A phenylalanine on a beta strand is the landmark of this site on the target, a spore coat protein from Alicyclobacillaceae. The binder is a 63-residue miniprotein whose two helices lie against that strand and its surroundings. All the structures and binding effects described here are predicted by computation, and none has been measured.

The target sequence is: MLEGCTMTPSEGHDVSIRGRKNIEVTGVSSVESFDVNQFSLITSGGPLAIRGTNLHMKHLDLEEGVVVIEGTLSSLDYTVDGKNSKKSLAKRLLR

The starting binder sequence is: SEEREQLKAILKNLEELADKQIKKIEAASKGGSKKARRKIKKVRKIFKNLFDQLEEKLKKASS

In silico complex, binder last:
């Protein structure tokens, strides 16, 4: 399992975390919400929730699809990607 | 009160980021102002949504 995959990571979605403090996210299509404790992003890799403390957006470039977040990272969670996202939303509304 | 100050700082930072993004689009599309306006409108919509959310949180933190 050689993930030294050097071929084509450039267009995909990547997350770079430096010292749990600086988080750079690529492949970002939109920012759904954020506050001091959480960022919710729409990425080409799926919806992504970034949780932490004192989070703030250092840089945002929607043309390049790059978001840089500073703060203390607690977790990253790809919430829902695979299944019927549309159905999943409807299910939550009905329940 | 500490959350309130953090939210205020985020709002200010968000306004600066929105302004920068818009100016970047304007500069990059010198002759294509129609496409630039559509991009700017999209950017403003995203930022407005974030602003509204943060303003609501700030209101709750104030009271």

In the starting model, the binder's Ile10 and Leu14, on the first helix, and Leu50 and Leu54, on the second, surround that phenylalanine, the target's Phe34. Further along, the binder's Leu17, Phe47 and Ile46 meet the target's Met57, Leu60 and Leu62, respectively, and binder lysines pair with the acidic Asp35, Asp61 and Glu63. Mutations always change the binder. Each mutant is made from the best design so far and compared with it.

The first mutant has glycine in place of Gln21, valine in place of Lys24 and histidine in place of Ile25. The result is a large predicted loss, and the binder finds no reliable placement. Originally, Gln21 hydrogen-bonds to the backbone of the target's Leu62, Lys24 forms a salt bridge with its Asp61, and Ile25 rests against its Glu63. Glycine and valine cannot supply those polar side-chain interactions, and glycine also tends to destabilize helices, but the blame cannot be divided among the mutations.

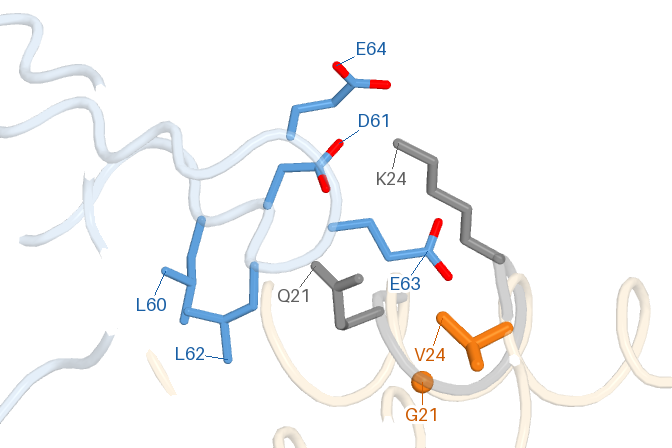
Glycine in place of Gln21 and valine in place of Lys24, laid onto the earlier pose near the target's Leu60 to Glu64, with old side chains gray, new ones orange and target residues blue. Only one of the repeated predictions is pictured each time, with dashes for its possible hydrogen bonds; the discussion ignores those that don't recur across predictions.

Methionine in place of Gln6, together with arginine in place of Lys42, is predicted to be neutral. Gln6 lies against the target's Val36 and hydrogen-bonds to its Asn54; methionine touches both but gives up the bond. At binder position 42, neither basic side chain makes a lasting contact. The starting design stays.

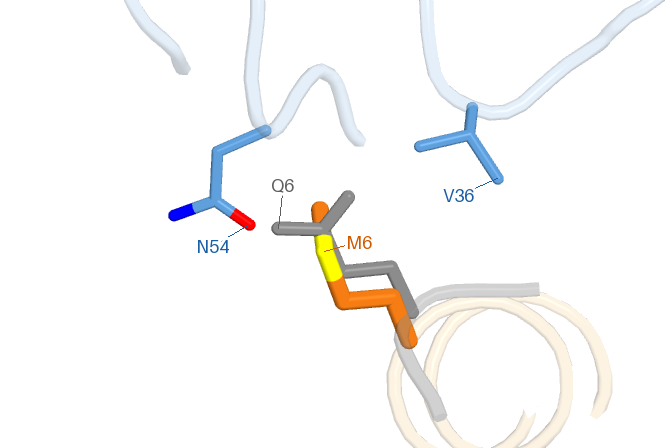
Methionine in place of Gln6, beside the target's Val36 and Asn54.

Methionine in place of Gln6 appears again, now with asparagine in place of Gln21 and histidine in place of Gln53. This mutant is computed to be favorable and becomes the best design so far. Asn21, shorter than glutamine, hydrogen-bonds to the backbone of the target's Leu60 as well as Leu62. Nearby, the binder's Lys24 gains a salt bridge to Glu64, and its Val43 and Phe47 reach Leu62. Met6 stays on the target's Val36, while His53 keeps contact with Ser33 but lacks glutamine's bond to the Glu32 backbone. A few other contacts lapse. A closer fit around Asn21 is a plausible explanation, though it is not tested alone, and all three mutations are carried forward.

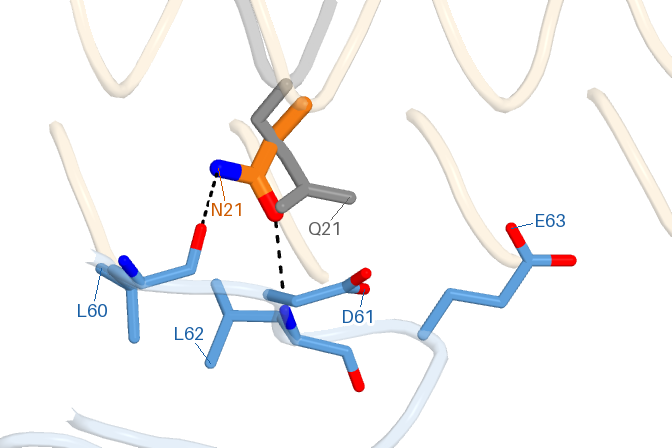
Asparagine in place of Gln21, with the target's Leu60, Asp61, Leu62 and Glu63.

With alanine in place of Gly31 and asparagine in place of Leu50, the predicted effect is negative. Binder position 31 is in the loop between the helices and has no stable contact either way. Leu50 covers the target's Val31, Ser33 and Phe34, whereas asparagine lets go of Val31 and hydrogen-bonds to the Phe34 backbone. The new bond apparently does not repay the lost nonpolar packing, and neither mutation is kept.

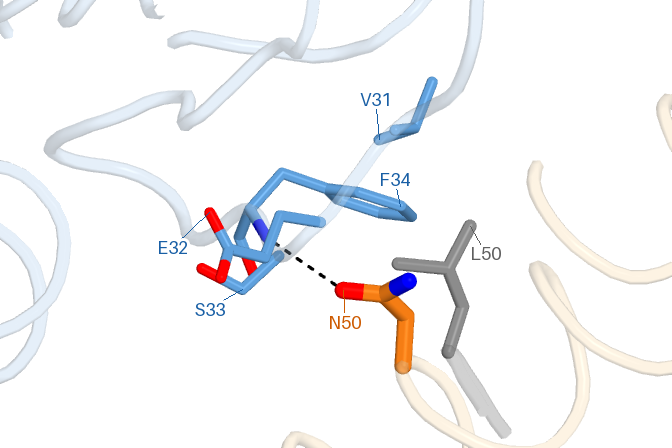
Asparagine in place of Leu50, against the target strand from Val31 to Phe34.

Tyrosine in place of Leu14 and methionine in place of Leu17 together bring a predicted loss. Tyr14 retains the target's Phe34 and adds packing and a backbone hydrogen bond at Met57. Met17 extends leucine's contacts with the target's Met57 and His59 to Lys58 and Leu60. However, the binder's Met6 leaves Val36, its Asn13 loses a bond to the Met57 backbone, and its Ile46 leaves Leu62. The longer side chains may improve their own contacts by displacing others, so the leucines remain.

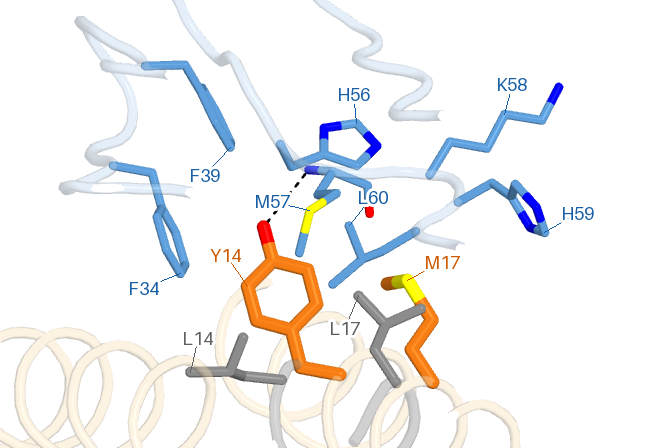
Tyrosine in place of Leu14 and methionine in place of Leu17, near the target's Phe34 and His56 to Leu60.

The next mutant carries threonine in place of Ile10 and isoleucine in place of Lys39, and is predicted to be tolerated. Threonine, branched like isoleucine, still touches the target's Phe34. Lys39's salt bridge to the target's Glu63 disappears, while the binder's Ile25 regains contact with that glutamate. The bridge seems dispensable here, but with no gain the best design so far is unchanged.

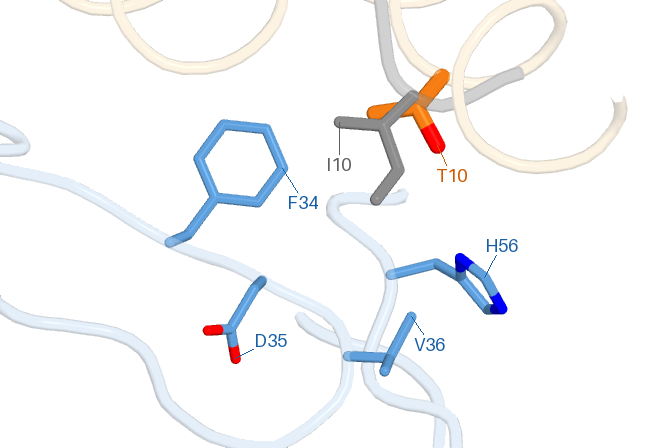
Threonine in place of Ile10, near the target's Phe34, Asp35, Val36 and His56.

Alanine in place of Leu17, aspartate in place of Asn21 and isoleucine in place of Lys57 are predicted to be severely damaging, and the complex has no dependable model. Alanine is probably too small to cover the target's Met57 and His59. Aspartate cannot donate hydrogen bonds as asparagine does, and would put negative charge near the target's Asp61. Isoleucine cannot form Lys57's salt bridge with the target's Asp35. Any of these could contribute.

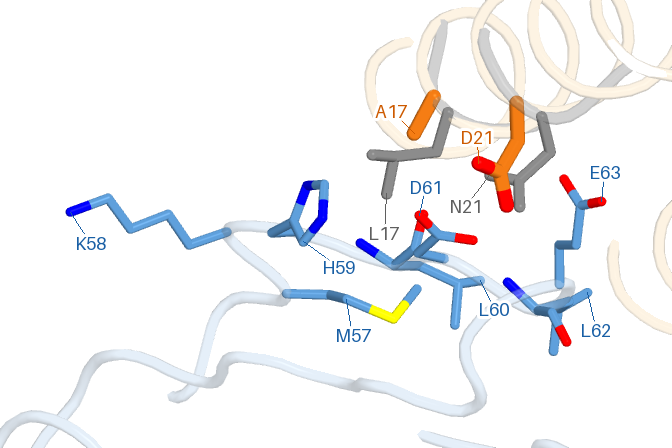
Alanine in place of Leu17 and aspartate in place of Asn21, laid onto the earlier pose beside the target's Met57 to Glu63.

Asparagine in place of Leu50, this time alone, gives a large predicted loss. It again bonds to the backbone of the target's Phe34, but leucine's packing against Val31 and Ser33 is gone. Further away, the binder's Val43 and Phe47 release Leu62, and its Lys24 releases Glu64. This isolates Leu50 as important, probably because its nonpolar bulk seats the second helix on the strand. The contacts do not make clear why the loss is milder when Ala31 is also in the binder.

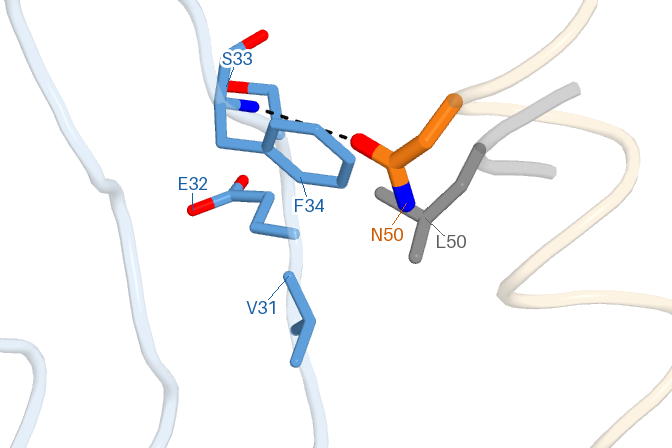
Asparagine in place of Leu50, with the target's Val31, Glu32, Ser33 and Phe34.

For glutamate in place of Lys24, the predicted effect is strongly negative. Lysine forms salt bridges with the target's Asp61 and Glu64; glutamate forfeits them and sets its own negative charge close to Asp61. As this is the only mutation, the likely cause is attraction turning into repulsion.

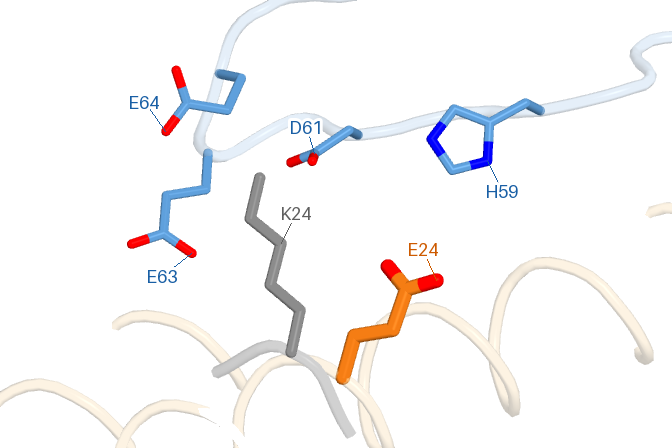
Glutamate in place of Lys24, among the target's His59, Asp61, Glu63 and Glu64.

A mutant with glutamine in place of Leu50, tyrosine in place of His53 and histidine in place of Lys57 is computed to be highly unfavorable. No trustworthy pose emerges, so the new contacts are unknown. The old residues run along the target strand, with Leu50 on Val31, Ser33 and Phe34, His53 on Ser33, and Lys57 paired with Asp35. Another polar amide at binder position 50 is a reasonable suspect, although the other mutations may share responsibility.

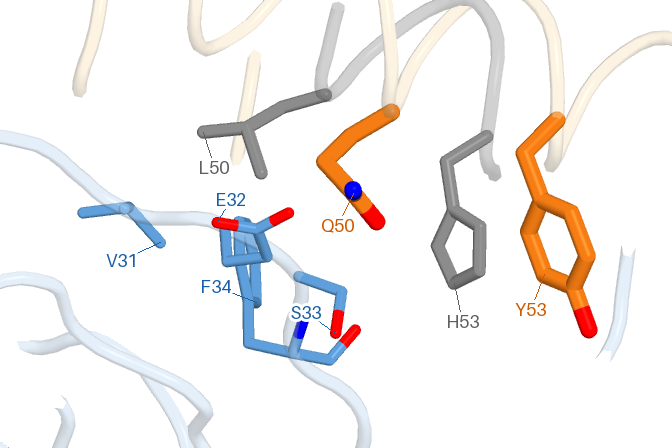
Glutamine in place of Leu50 and tyrosine in place of His53, with the target's Val31 to Phe34.

Serine in place of Lys8 and arginine in place of Asp52 leave predicted binding essentially unchanged. Neither position engages the target before or after, which probably explains why even a charge reversal matters so little. These mutations are not retained.

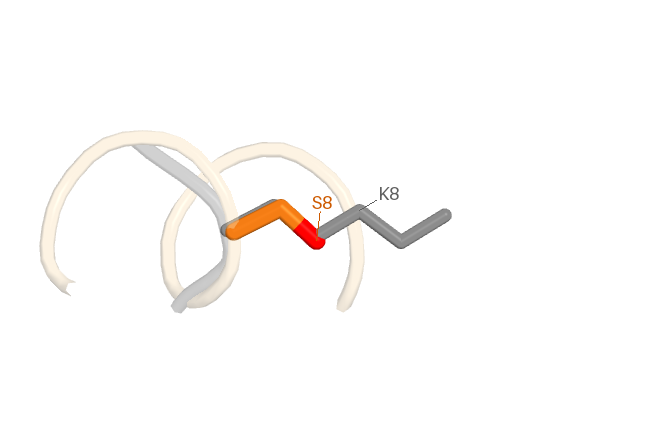
Serine in place of Lys8, with the old binder laid onto the new pose and no target residue close enough to draw.

Arginine in place of Ala28 yields a predicted gain. The alanine, near the end of the first helix, makes no steady contact, whereas the long, positive arginine reaches the target's Glu63 and Glu64 and forms salt bridges with them. The other contacts hold, so the benefit probably comes from complementing this acidic loop. This mutant is now the best design so far.

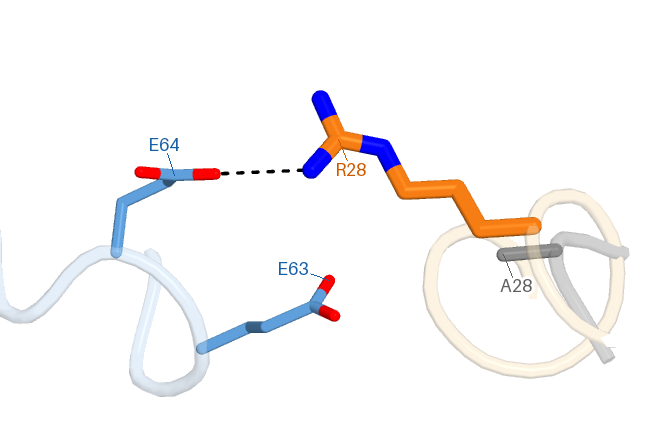
Arginine in place of Ala28, with the target's Glu63 and Glu64.

Leucine in place of Glu2, combined with isoleucine in place of Lys42, is predicted to be advantageous. Binder position 2 stays clear of the target. Ile42, unlike the lysine, settles against the target's Thr6 and Met7. The binder's Lys39 and Val43 also reach Met7, and its Leu17 picks up Leu60. Nonpolar packing against the target's N-terminal segment is the likelier source of the gain, though a contribution from Leu2 is not excluded. Both mutations join the best design so far.

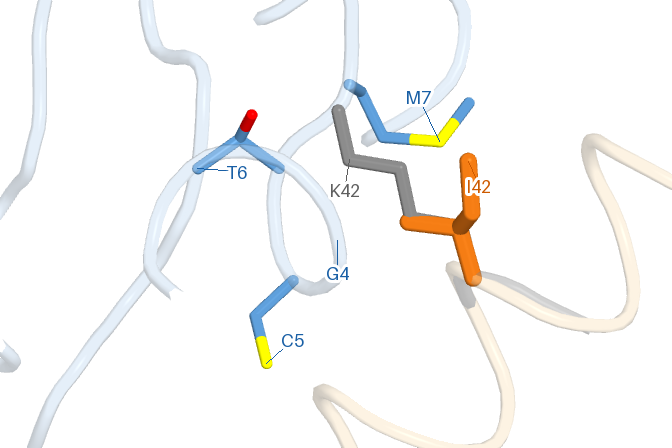
Isoleucine in place of Lys42, with the old binder laid onto the new pose, beside the target's Gly4 to Met7.

A predicted loss follows from asparagine in place of Ile10. Asparagine still touches the target's Phe34, and although the binder's Leu17 slips off Leu60, the contacts explain little. Since threonine is tolerated here in an earlier mutant, the ring may prefer a branched neighbor with a methyl group to a more polar amide. Ile10 stays.

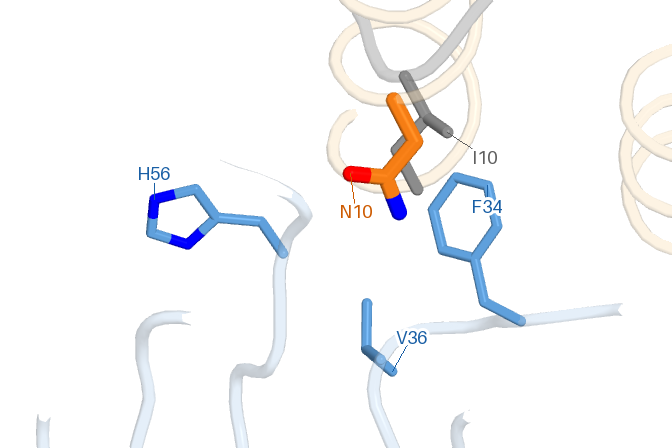
Asparagine in place of Ile10, near the target's Phe34, Val36 and His56.

Arginine in place of Lys45 and asparagine in place of Leu50 are together computed to be very unfavorable, leaving the binder's position uncertain. In the best design so far, Lys45 leans on the target's Cys5 and Leu50 covers the strand around Phe34. Asn50 alone already causes a large predicted loss, so little can be concluded about Arg45.

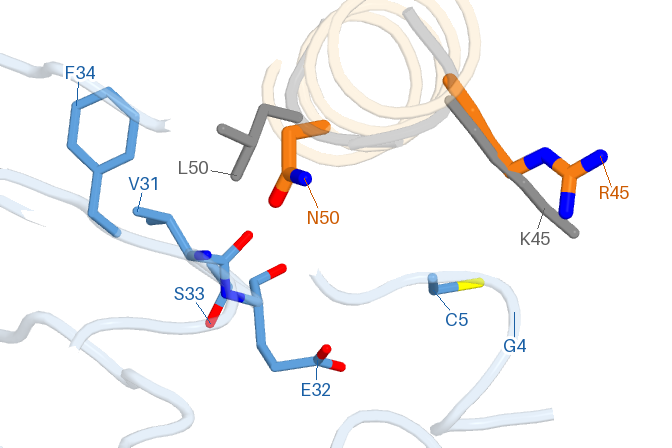
Arginine in place of Lys45 and asparagine in place of Leu50, laid onto the earlier pose near the target's Gly4, Cys5 and Val31 to Phe34.

With isoleucine in place of Leu14 and tyrosine in place of Ile46, the predicted loss is large. Ile14 keeps the contact with the target's Phe34. Ile46 fits among the target's Cys5, Ser30 and Leu62; tyrosine keeps only Leu62 of these and hydrogen-bonds to the Val31 backbone. The binder's Lys24 also loses its bridge to Glu64, and its Lys39 leaves Met7. The ring may be too bulky for this space, although Ile14 cannot be ruled out as a cause.

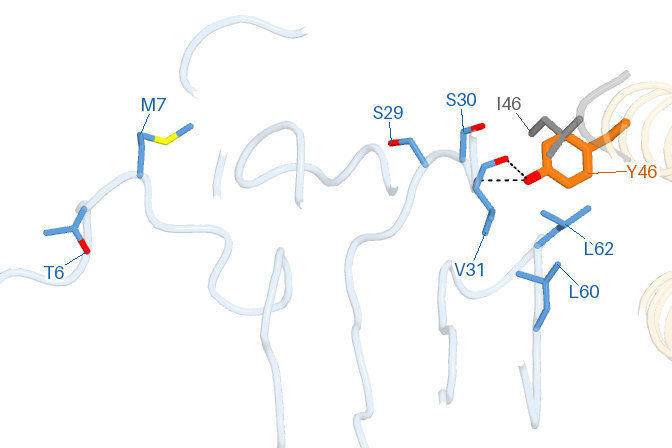
Tyrosine in place of Ile46, among the target's Thr6, Met7, Ser29 to Val31, Leu60 and Leu62.

Asparagine in place of Ile10 with arginine in place of Ile42 is predicted to be strongly damaging. Asn10 still touches the target's Phe34. Arg42 abandons Thr6 and Met7 for a hydrogen bond to the target's Ser29 backbone, and the binder's Lys39 and Val43 lose Met7 too. The loss exceeds that of Asn10 alone, which supports a role for Ile42. Arginine's earlier neutrality at this position fits, because it then replaces a lysine with no packing to lose.

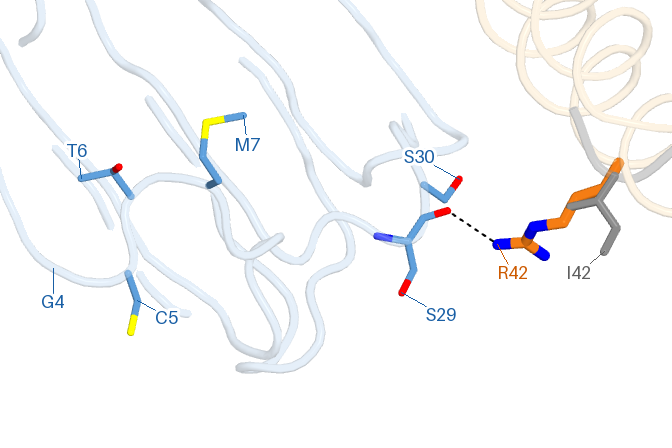
Arginine in place of Ile42, near the target's Gly4 to Met7, Ser29 and Ser30.

The best design overall carries Leu2, Met6, Asn21, Arg28, Ile42 and His53. It shows a large predicted gain over the start, and its interface is modelled with confidence.

Its sequence is: SLEREMLKAILKNLEELADKNIKKIEARSKGGSKKARRKIKIVRKIFKNLFDHLEEKLKKASS

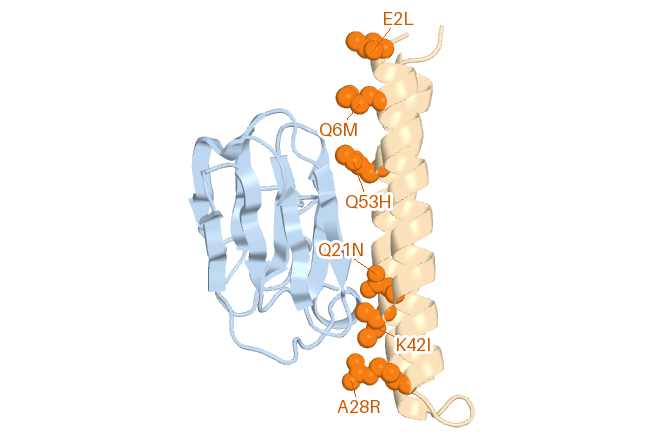
The whole final complex, with the target pale blue, the binder pale orange and the side chains that differ from the start as orange spheres.

For this target, the predictions favor medium-sized nonpolar side chains along the middle of the interface. The clearest case is the binder's Leu50, which works with Ile10, Leu14 and Leu54 around the target's Phe34. The binder's Leu17, Ile46 and Phe47 continue that surface over the target's Met57, Leu60 and Leu62, and Ile42 extends it to Thr6 and Met7. At the target's acidic patch of Asp61, Glu63 and Glu64, the predictions favor positive charge at binder positions 24 and 28, alongside a neutral hydrogen-bonding residue such as Asn21 for the neighboring backbone.

They disfavor negative charge facing that patch, polar amides at binder positions 10 and 50, and a long basic side chain where Ile42 sits. Tyrosine at binder position 14 or 46 also appears unhelpful, though each is seen only with another mutation. Throughout, a new hydrogen bond to the target's backbone is a poor predicted trade when it costs nonpolar packing.